# Editing a nanobody against the UPF0102 protein C8D92_10115

The target was UPF0102 protein C8D92_10115, from Gammaproteobacteria: MTQQPREGRRQTGQAAEEAAERYLRRRGLRIVSRNFHCRGGEVDIIGYDEKQLVFVEVRYRGQGSLEGALESVTVRKQQRLIRAASWFLQRHRLWDTPCRFDVLAMTPGRIRRYRAQWIQNAFQVTD

The starting binder was a 126-residue nanobody: QVQLQESGGGLVQAGGSLRLSCAASERLSSIFAMGWFRQGPGKEREFAAAIILKVDFTYYADSVKGRFTISRDNDKNTVYLQMNSLKPDDTAVYYCAASKKFGFSGVPRESNYKYWGQGTQVTVSS

The two are predicted to dock like this:
């Protein structure tokens, strides 16, 4: 199973991320950061929806195989998102800024177009 | 319903140290964030420090950063506030607060904490 997954997957991933950014901008998100990384955390896109700071996880449909296997990955991903958001808020002194976590689901099209579904407030911990 | 019990307050000379404790009635893993707020004489209650327990991330008000350290002990269901280099301006009633709700924009806001302790007095003499 020798393929060139690094370059092909990186280029496909970059194309999907660029499509995601275009989609979000057209829908009013003012992007302020991309691929933010910190110790133990990461978030794909950070932007403002009016005055609300939005941390967006971009999911490319066709990544991962099974929903059951994604549950544990989802929990770890949530923790990484929370950690990255915490560092971002602290670094930029934005602790008082309303914020939320969104998911943007990207699906490849037949002719290499992407379809996007923007799920706002995709995860919250409530009582 | 989360019940919170503070302890460790008292009288201390300026430059001294105190450690406050806040014991929760349930496991810390069921709590999203815990924080410390304080109210000095004639002042509004203000944020001092918080910990996001799910990811062990700490926030501090500028007035206490570098002097106060928040930490946790999961086995005792307790969060601590280690207060060093205390100043007379640190004199206040210190309240422990907890939230089971995710809300980063609310971490320093007392209105996002549903559960509160009764407070413990800290007095720092010159």
């Amino acid at each position: 199973m020798t393929q060139q997954p690094r370059e092909g997957r990186r280029q496909t991933g970059q194309a999907a991320e660029e499509a995601a950014e275009r989609y979000l901008r057209r829908r009013g998100l003012r992007i302020v950061s991309r691929n933010f990384h910190c110790r133990g955390g990461e978030v794909d896109i950070i932007g403002y929806d009016e005055k609300q700071l939005v941390f967006v996880e971009v999911r490319y449909r066709g990544q991962g195989s099974l929903e059951g296997a994604l549950e544990s990955v989802t929990v770890r991903k949530q923790q990484r998102l929370i950690r990255a958001a915490s560092w971002f808020l602290q670094r930029h002194r934005l602790w008082d800024t309303p914020c939320r976590f969104d998911v943007l689901a990207m699906t490849p099209g037949r002719i290499r177009r992407y379809r996007a579904q923007w799920i706002q407030n995709a995860f919250q911990v409530t009582d | 319903q989360v019940q919170l019990q503070e302890s460790g307050g008292g009288l201390v000379q300026a430059g001294g140290s105190l450690r406050l404790s806040c014991a929760a009635s349930e496991r810390l893993s069921s709590i999203f964030a815990m924080g410390w707020f304080r109210q000095g004489p004639g002042k509004e209650r203000e944020f001092a420090a918080a910990i996001i327990l799910k990811v062990d991330f700490t926030y501090y008000a500028d007035s206490v950063k570098g002097r106060f350290t928040i930490s946790r002990d999961n086995d005792k269901n307790t969060v601590y506030l280690q207060m060093n280099s205390l100043k007379p301006d640190d004199t206040a009633v210190y309240y422990c607060a907890a939230s089971k709700k995710f809300g980063f924009s609310g971490v320093p806001r007392e209105s996002n904490y549903k559960y509160w302790g009764q407070g413990t007095q800290v007095t720092v003499s010159s």

The site on the target combined a helix spanning Q79 to Q90, a loop spanning R93 to P98, strand residues C99 and F101, and the tail from F123 to D127. Residues are numbered sequentially along each chain, not by an antibody scheme.

All structures and outcomes were computed rather than measured, with the effect of each edit inferred from the predicted interface. Each variant was made from, and compared with, the best design so far, called the template.

## The helix and its neighboring loop

When F57P was introduced into the starting design, predicted binding was greatly weakened. In the binder's CDR2, F57 had rested against target S86, W87 and Q90, and the variant could not be placed reliably. Proline removes the aromatic ring and constrains the backbone, and either change may have been responsible.

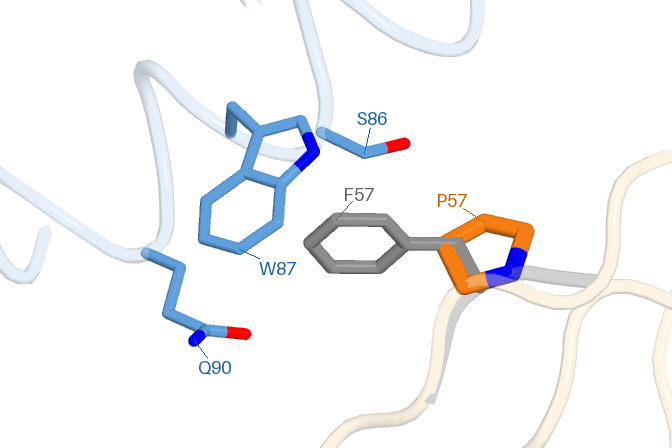
F57P is laid onto the earlier pose, with the old side chain gray, the new one orange, and target S86, W87 and Q90 blue. Here and below, any dashes link polar atoms that lie close in one sampled model; a bond that most other predictions lack is treated as absent in the text.

With F32P, Y59E, S105M and Y115K, the binder was predicted to hold the target much more firmly, and this variant became the template. Binder Y59 had only grazed target Q90, whereas E59 hydrogen-bonded to Q90 and W95, both of which offer donors to a carboxylate. In CDR1, position 32 shifted from target V125 to T126 and D127. In CDR3, S105 had skimmed the target loop, while M105 leaned on its P98. Neither residue at binder position 115 made steady contact.

Elsewhere, binder I52 gained target W95, binder F104 gained target V125, and binder F102 lost target F101. This variant alone could not show which edit helped.

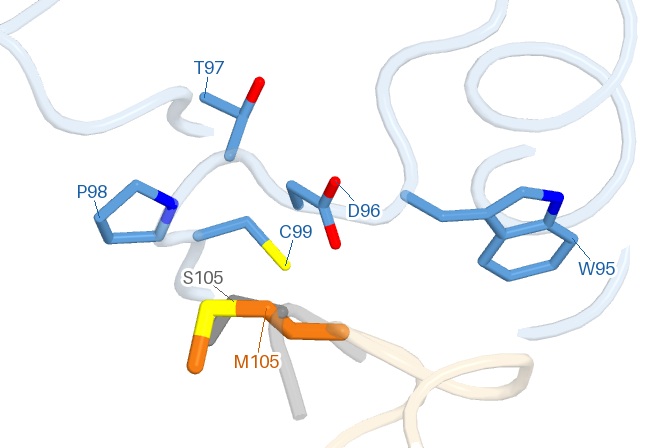
S105M is shown beside target W95, D96, T97, P98 and C99.

According to the prediction, the K54Y variant bound far worse than the template. Binder K54, in CDR2, had only brushed target Q79, I82, V125 and T126, yet tyrosine left no dependable binding mode. Such light contacts did not explain so large a loss.

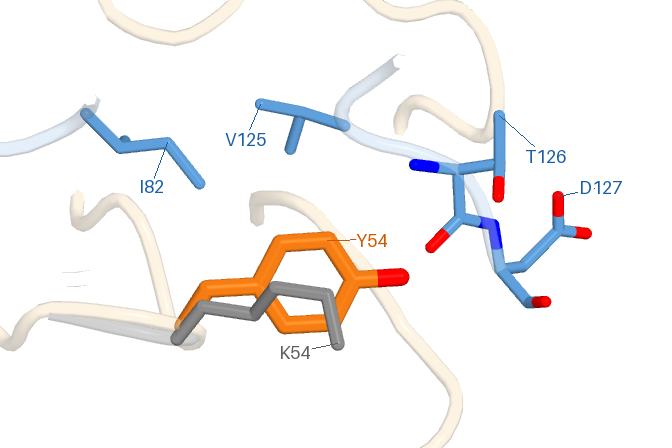
K54Y is laid onto the earlier pose near target I82, V125, T126 and D127.

## CDR3 and the surface between helix and strand

With G103L, the binder was expected to bind much less tightly. Binder G103 had lightly touched target V125, and leucine found no steady partner. Binder F102 gained target I82 and V125, but binder P32 and V55 lost their packing against target T126 and R83, respectively. Glycine may have allowed a loop shape that a larger residue could not keep.

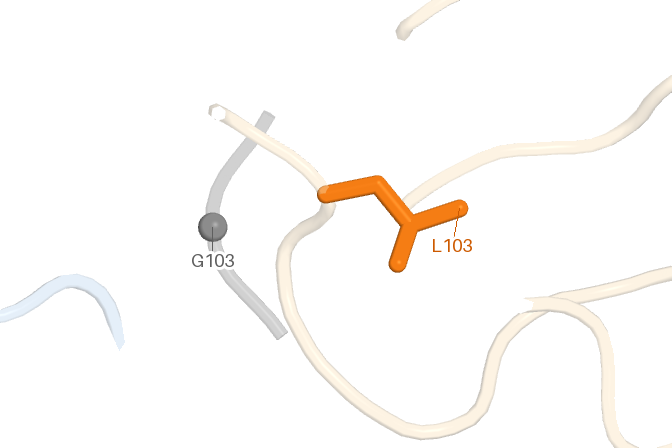
G103L is shown with the old binder laid onto the new pose.

When V55F, E59K, F102R and F104K were introduced together, predicted binding fell sharply, and the complex became uncertain. Binder F104 had occupied a largely nonpolar patch of target I82, A85, L89, C99, F101 and V125, where a lysine charge would probably be costly to bury. E59K also removed the acceptor for target Q90 and W95, and V55F enlarged a residue already against target Q79, I82 and R83. Binder F102 had lacked steady contacts. The effects could not be separated.

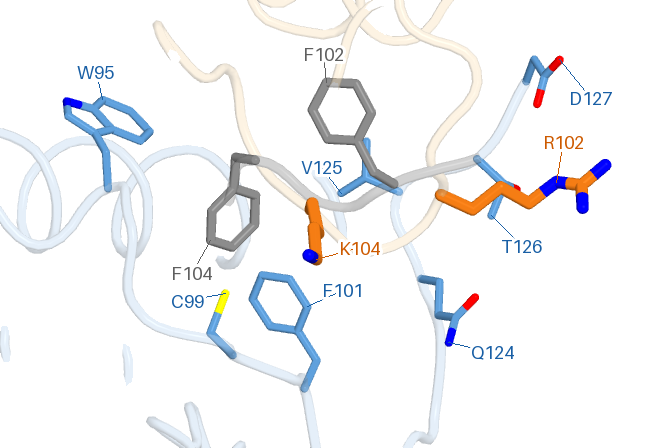
F104K and F102R are laid onto the earlier pose near target W95, C99, F101 and Q124 to D127.

With F104L and M105S, the modelled binder held the target more firmly, and both edits were carried forward. Binder L104 kept target A85, L89, F101 and V125, giving up I82 and C99 and adding S86. The restored binder S105 still met target P98 and hydrogen-bonded to the backbone of W95 and T97, using a hydroxyl that methionine lacks.

Binder D62 also formed a salt bridge with target R93, binder K101 reached target T126, and binder F102 made a backbone hydrogen bond with target V125, although binder R109 lost its packing against target D96. The smaller hydrophobic residue, the hydroxyl or both may have improved the seating of CDR3.

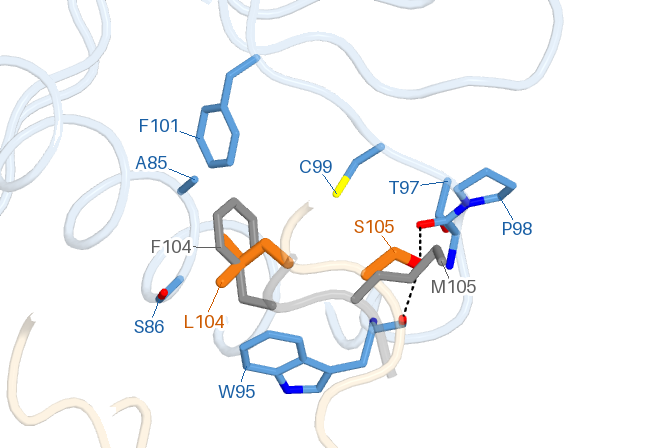
F104L and M105S are shown with target A85, S86, W95, T97, P98, C99 and F101.

## CDR2 along the helix

The variant carrying V55M, F57L, T58L and S105T was predicted to bind far worse than the template, and it had no trustworthy placement. Binder V55 had met target Q79 and I82, while binder F57 covered target S86, W87, Q90 and W95. The backbone of binder T58 had bonded to target Q90, and the hydroxyl of binder S105 to the target loop. Even fairly conservative edits may have disturbed these fits, though none was isolated.

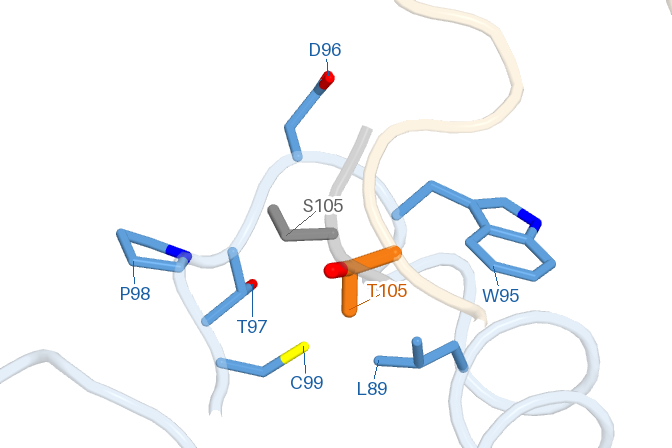
S105T is laid onto the earlier pose near target L89 and W95 to C99.

With K54Y in this template, the binder was expected to bind much less tightly. Here binder K54 had lain against target Q79 and I82 and hydrogen-bonded to the backbone of T126 and D127. The variant found no convincing position, perhaps because a rigid ring could not follow the path of a flexible lysine.

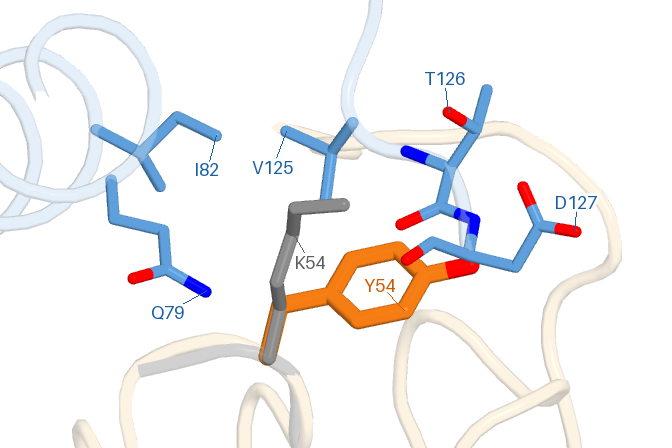
K54Y is laid onto the earlier pose near target Q79, I82 and V125 to D127.

When E59Y was introduced, computed binding was greatly weakened. Binder Y59 touched target Q90 and W95 but made neither of glutamate's hydrogen bonds. Binder T58 also lost its backbone bond to target Q90, while binder R109 regained target D96. This single reversal showed that glutamate was preferred, probably for its hydrogen bonds.

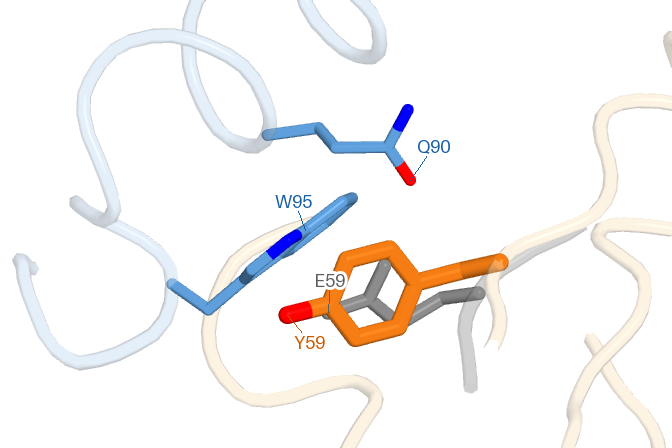
E59Y is shown with target Q90 and W95.

With F57K and P108R, the binder was predicted to hold the target far less firmly, and its orientation was unresolved. Binder F57 had covered the helix, and both it and binder P108 had contacted target W95. Two flexible cations were probably poor replacements for nonpolar rings beside that tryptophan.

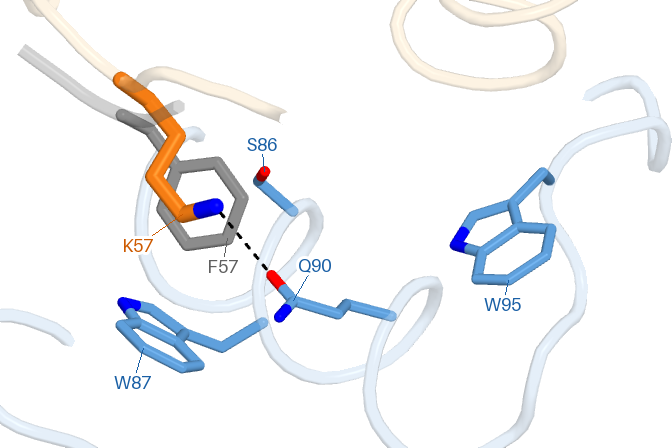
F57K is shown with target S86, W87, Q90 and W95.

## CDR3 across the strand and loop

According to the prediction, the G103I variant bound far worse than the template. Binder G103 had grazed target C99 and F101, but isoleucine made no lasting contact. Binder F102 gained target I82, while binder K54, K101 and L104 lost target Q79, T126 and V125, respectively. As with leucine, a side chain here seemed to displace its neighbors.

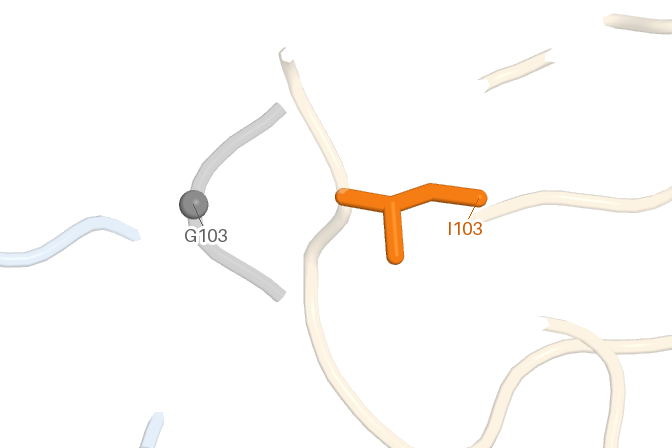
G103I is shown with the old binder laid onto the new pose.

With V55W, K101Q, L104Q and S105F, the binder was expected to bind much less tightly. No reliable complex emerged. The edits added bulk beside the target helix, altered the partner of target T126, made the residue in the nonpolar patch polar, and removed the hydroxyl bonded to the target loop. Any of these could have contributed.

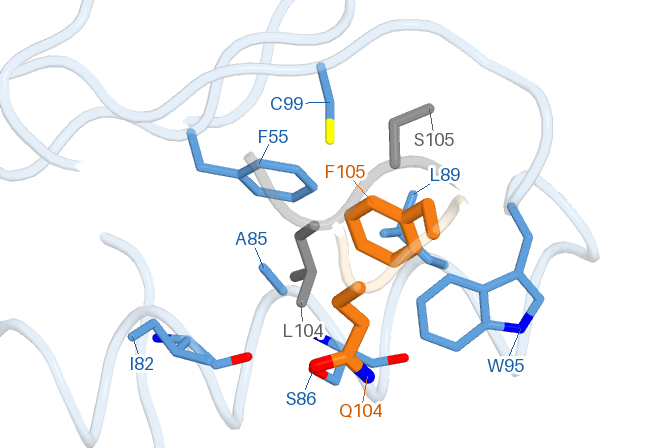
L104Q and S105F are laid onto the earlier pose near target F55, I82, A85, S86, L89, W95 and C99.

When F57I, G103N, L104S and P108K were introduced, predicted binding dropped steeply, and the binder's position was left in doubt. Serine was probably too small and polar to replace binder L104 against target A85, L89 and F101. However, the flexible glycine and two rings that met target W95 disappeared too, so no single cause could be assigned.

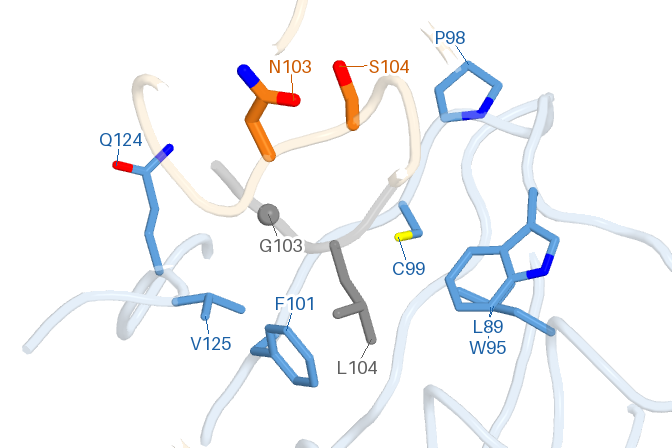
L104S and G103N are laid onto the earlier pose near target L89, W95, P98, C99, F101, Q124 and V125.

With S29N, F102W, G103P and L104I, the modelled binder held the target far less firmly. Of leucine's partners, binder I104 kept only target S86. Binder W102 met target I82 and V125 but lacked the earlier backbone bond, and binder N29 and P103 found no steady partners. Binder S105 also lost target P98. Proline's rigidity or isoleucine's branching may have drawn CDR3 out of the nonpolar patch.

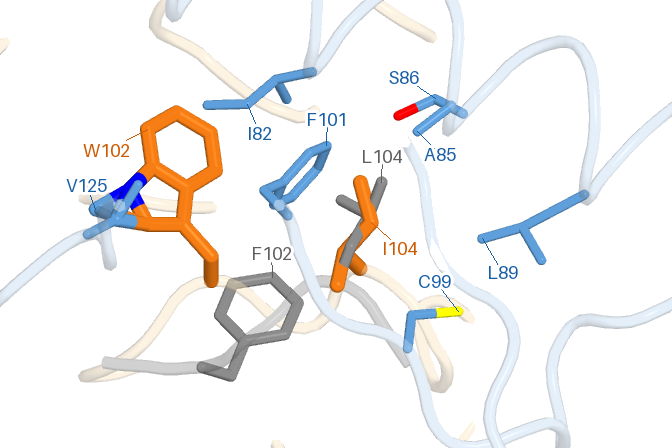
L104I and F102W are shown with target I82, A85, S86, L89, C99, F101 and V125.

## CDR1 and CDR2 beside the tail

The P32F variant was predicted to bind better than the template, and it took that role. Binder P32 had rested on target V125, whereas the restored phenylalanine made no steady contact. The gain may have been indirect, since binder F102 now lay against target I82, F101 and F123, nonpolar partners suited to its ring. This apparently outweighed losing its backbone bond to target V125 and the packing of binder K54 and K101 against target Q79 and T126.

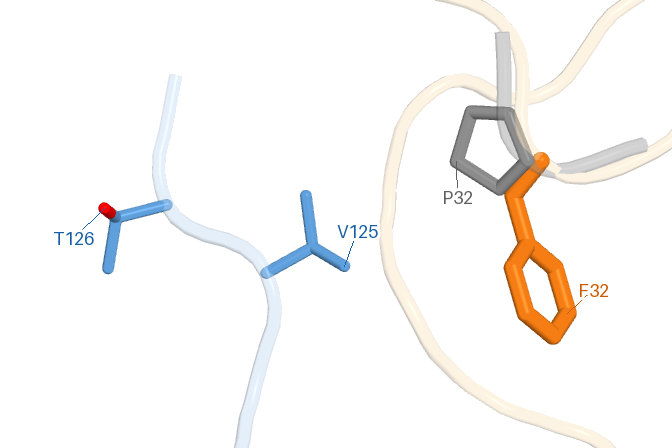
P32F is shown near target V125 and T126.

With K54Y in the new template, the binder was expected to bind much less tightly, and again it could not be placed with confidence. Binder K54 had only brushed target Q79, so lost contacts did not explain the result. Tyrosine fared badly whether or not lysine had made hydrogen bonds, suggesting that its bulk or the missing charge was responsible.

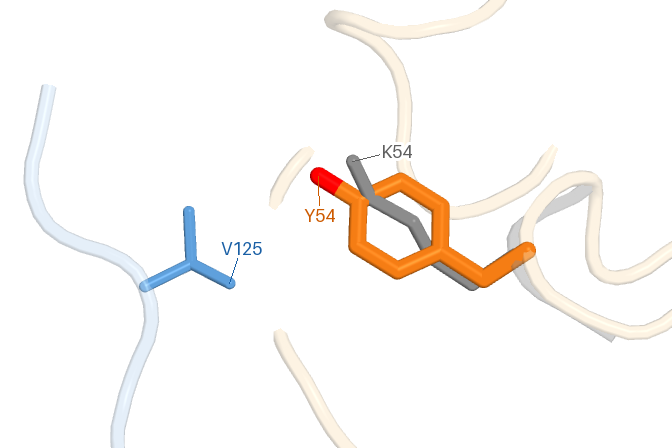
K54Y is laid onto the earlier pose near target V125.

## The interface as a whole

The best design was the P32F variant, predicted to bind far better than the start. With positions 32 and 105 restored, it differed from the start only by Y59E, F104L and Y115K.

Its sequence was: QVQLQESGGGLVQAGGSLRLSCAASERLSSIFAMGWFRQGPGKEREFAAAIILKVDFTEYADSVKGRFTISRDNDKNTVYLQMNSLKPDDTAVYYCAASKKFGLSGVPRESNYKKWGQGTQVTVSS

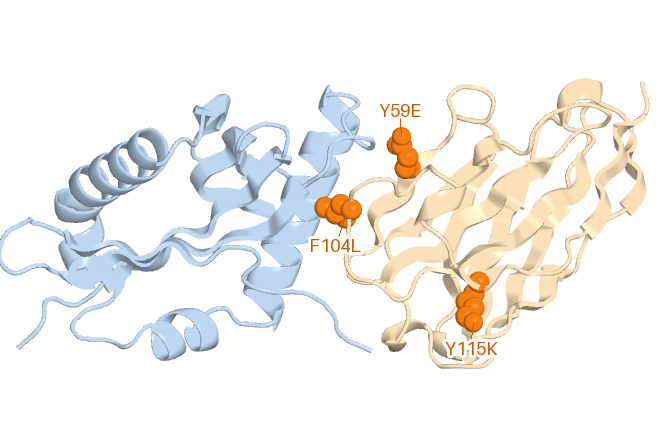
The final complex is shown with the target pale blue, the binder pale orange, and the side chains from Y59E, F104L and Y115K as orange spheres.

The predictions favored an interface carried by CDR2 and CDR3. Along the target helix, they favored compact V55, aromatic F57 and a glutamate at binder position 59 to accept hydrogen bonds from target Q90 and W95. Between helix and strand, they favored nonpolar binder F102 and L104 with glycine between them. At the target loop, the small hydroxyl of binder S105 bonded to the backbone, binder I52, V107 and P108 surrounded target W95, and binder D62 and R109 paired with target R93 and D96. The evidence for binder positions 55, 102, 104, 105 and 108 came from combined edits, and Y115K had no demonstrated role.

The predictions argued most clearly against tyrosine at binder position 54 or 59, proline at 57 and bulky side chains at 103, and they preferred phenylalanine to proline at 32. They also disfavored combinations that enlarged 55, made 104 polar or put a positive charge at 108.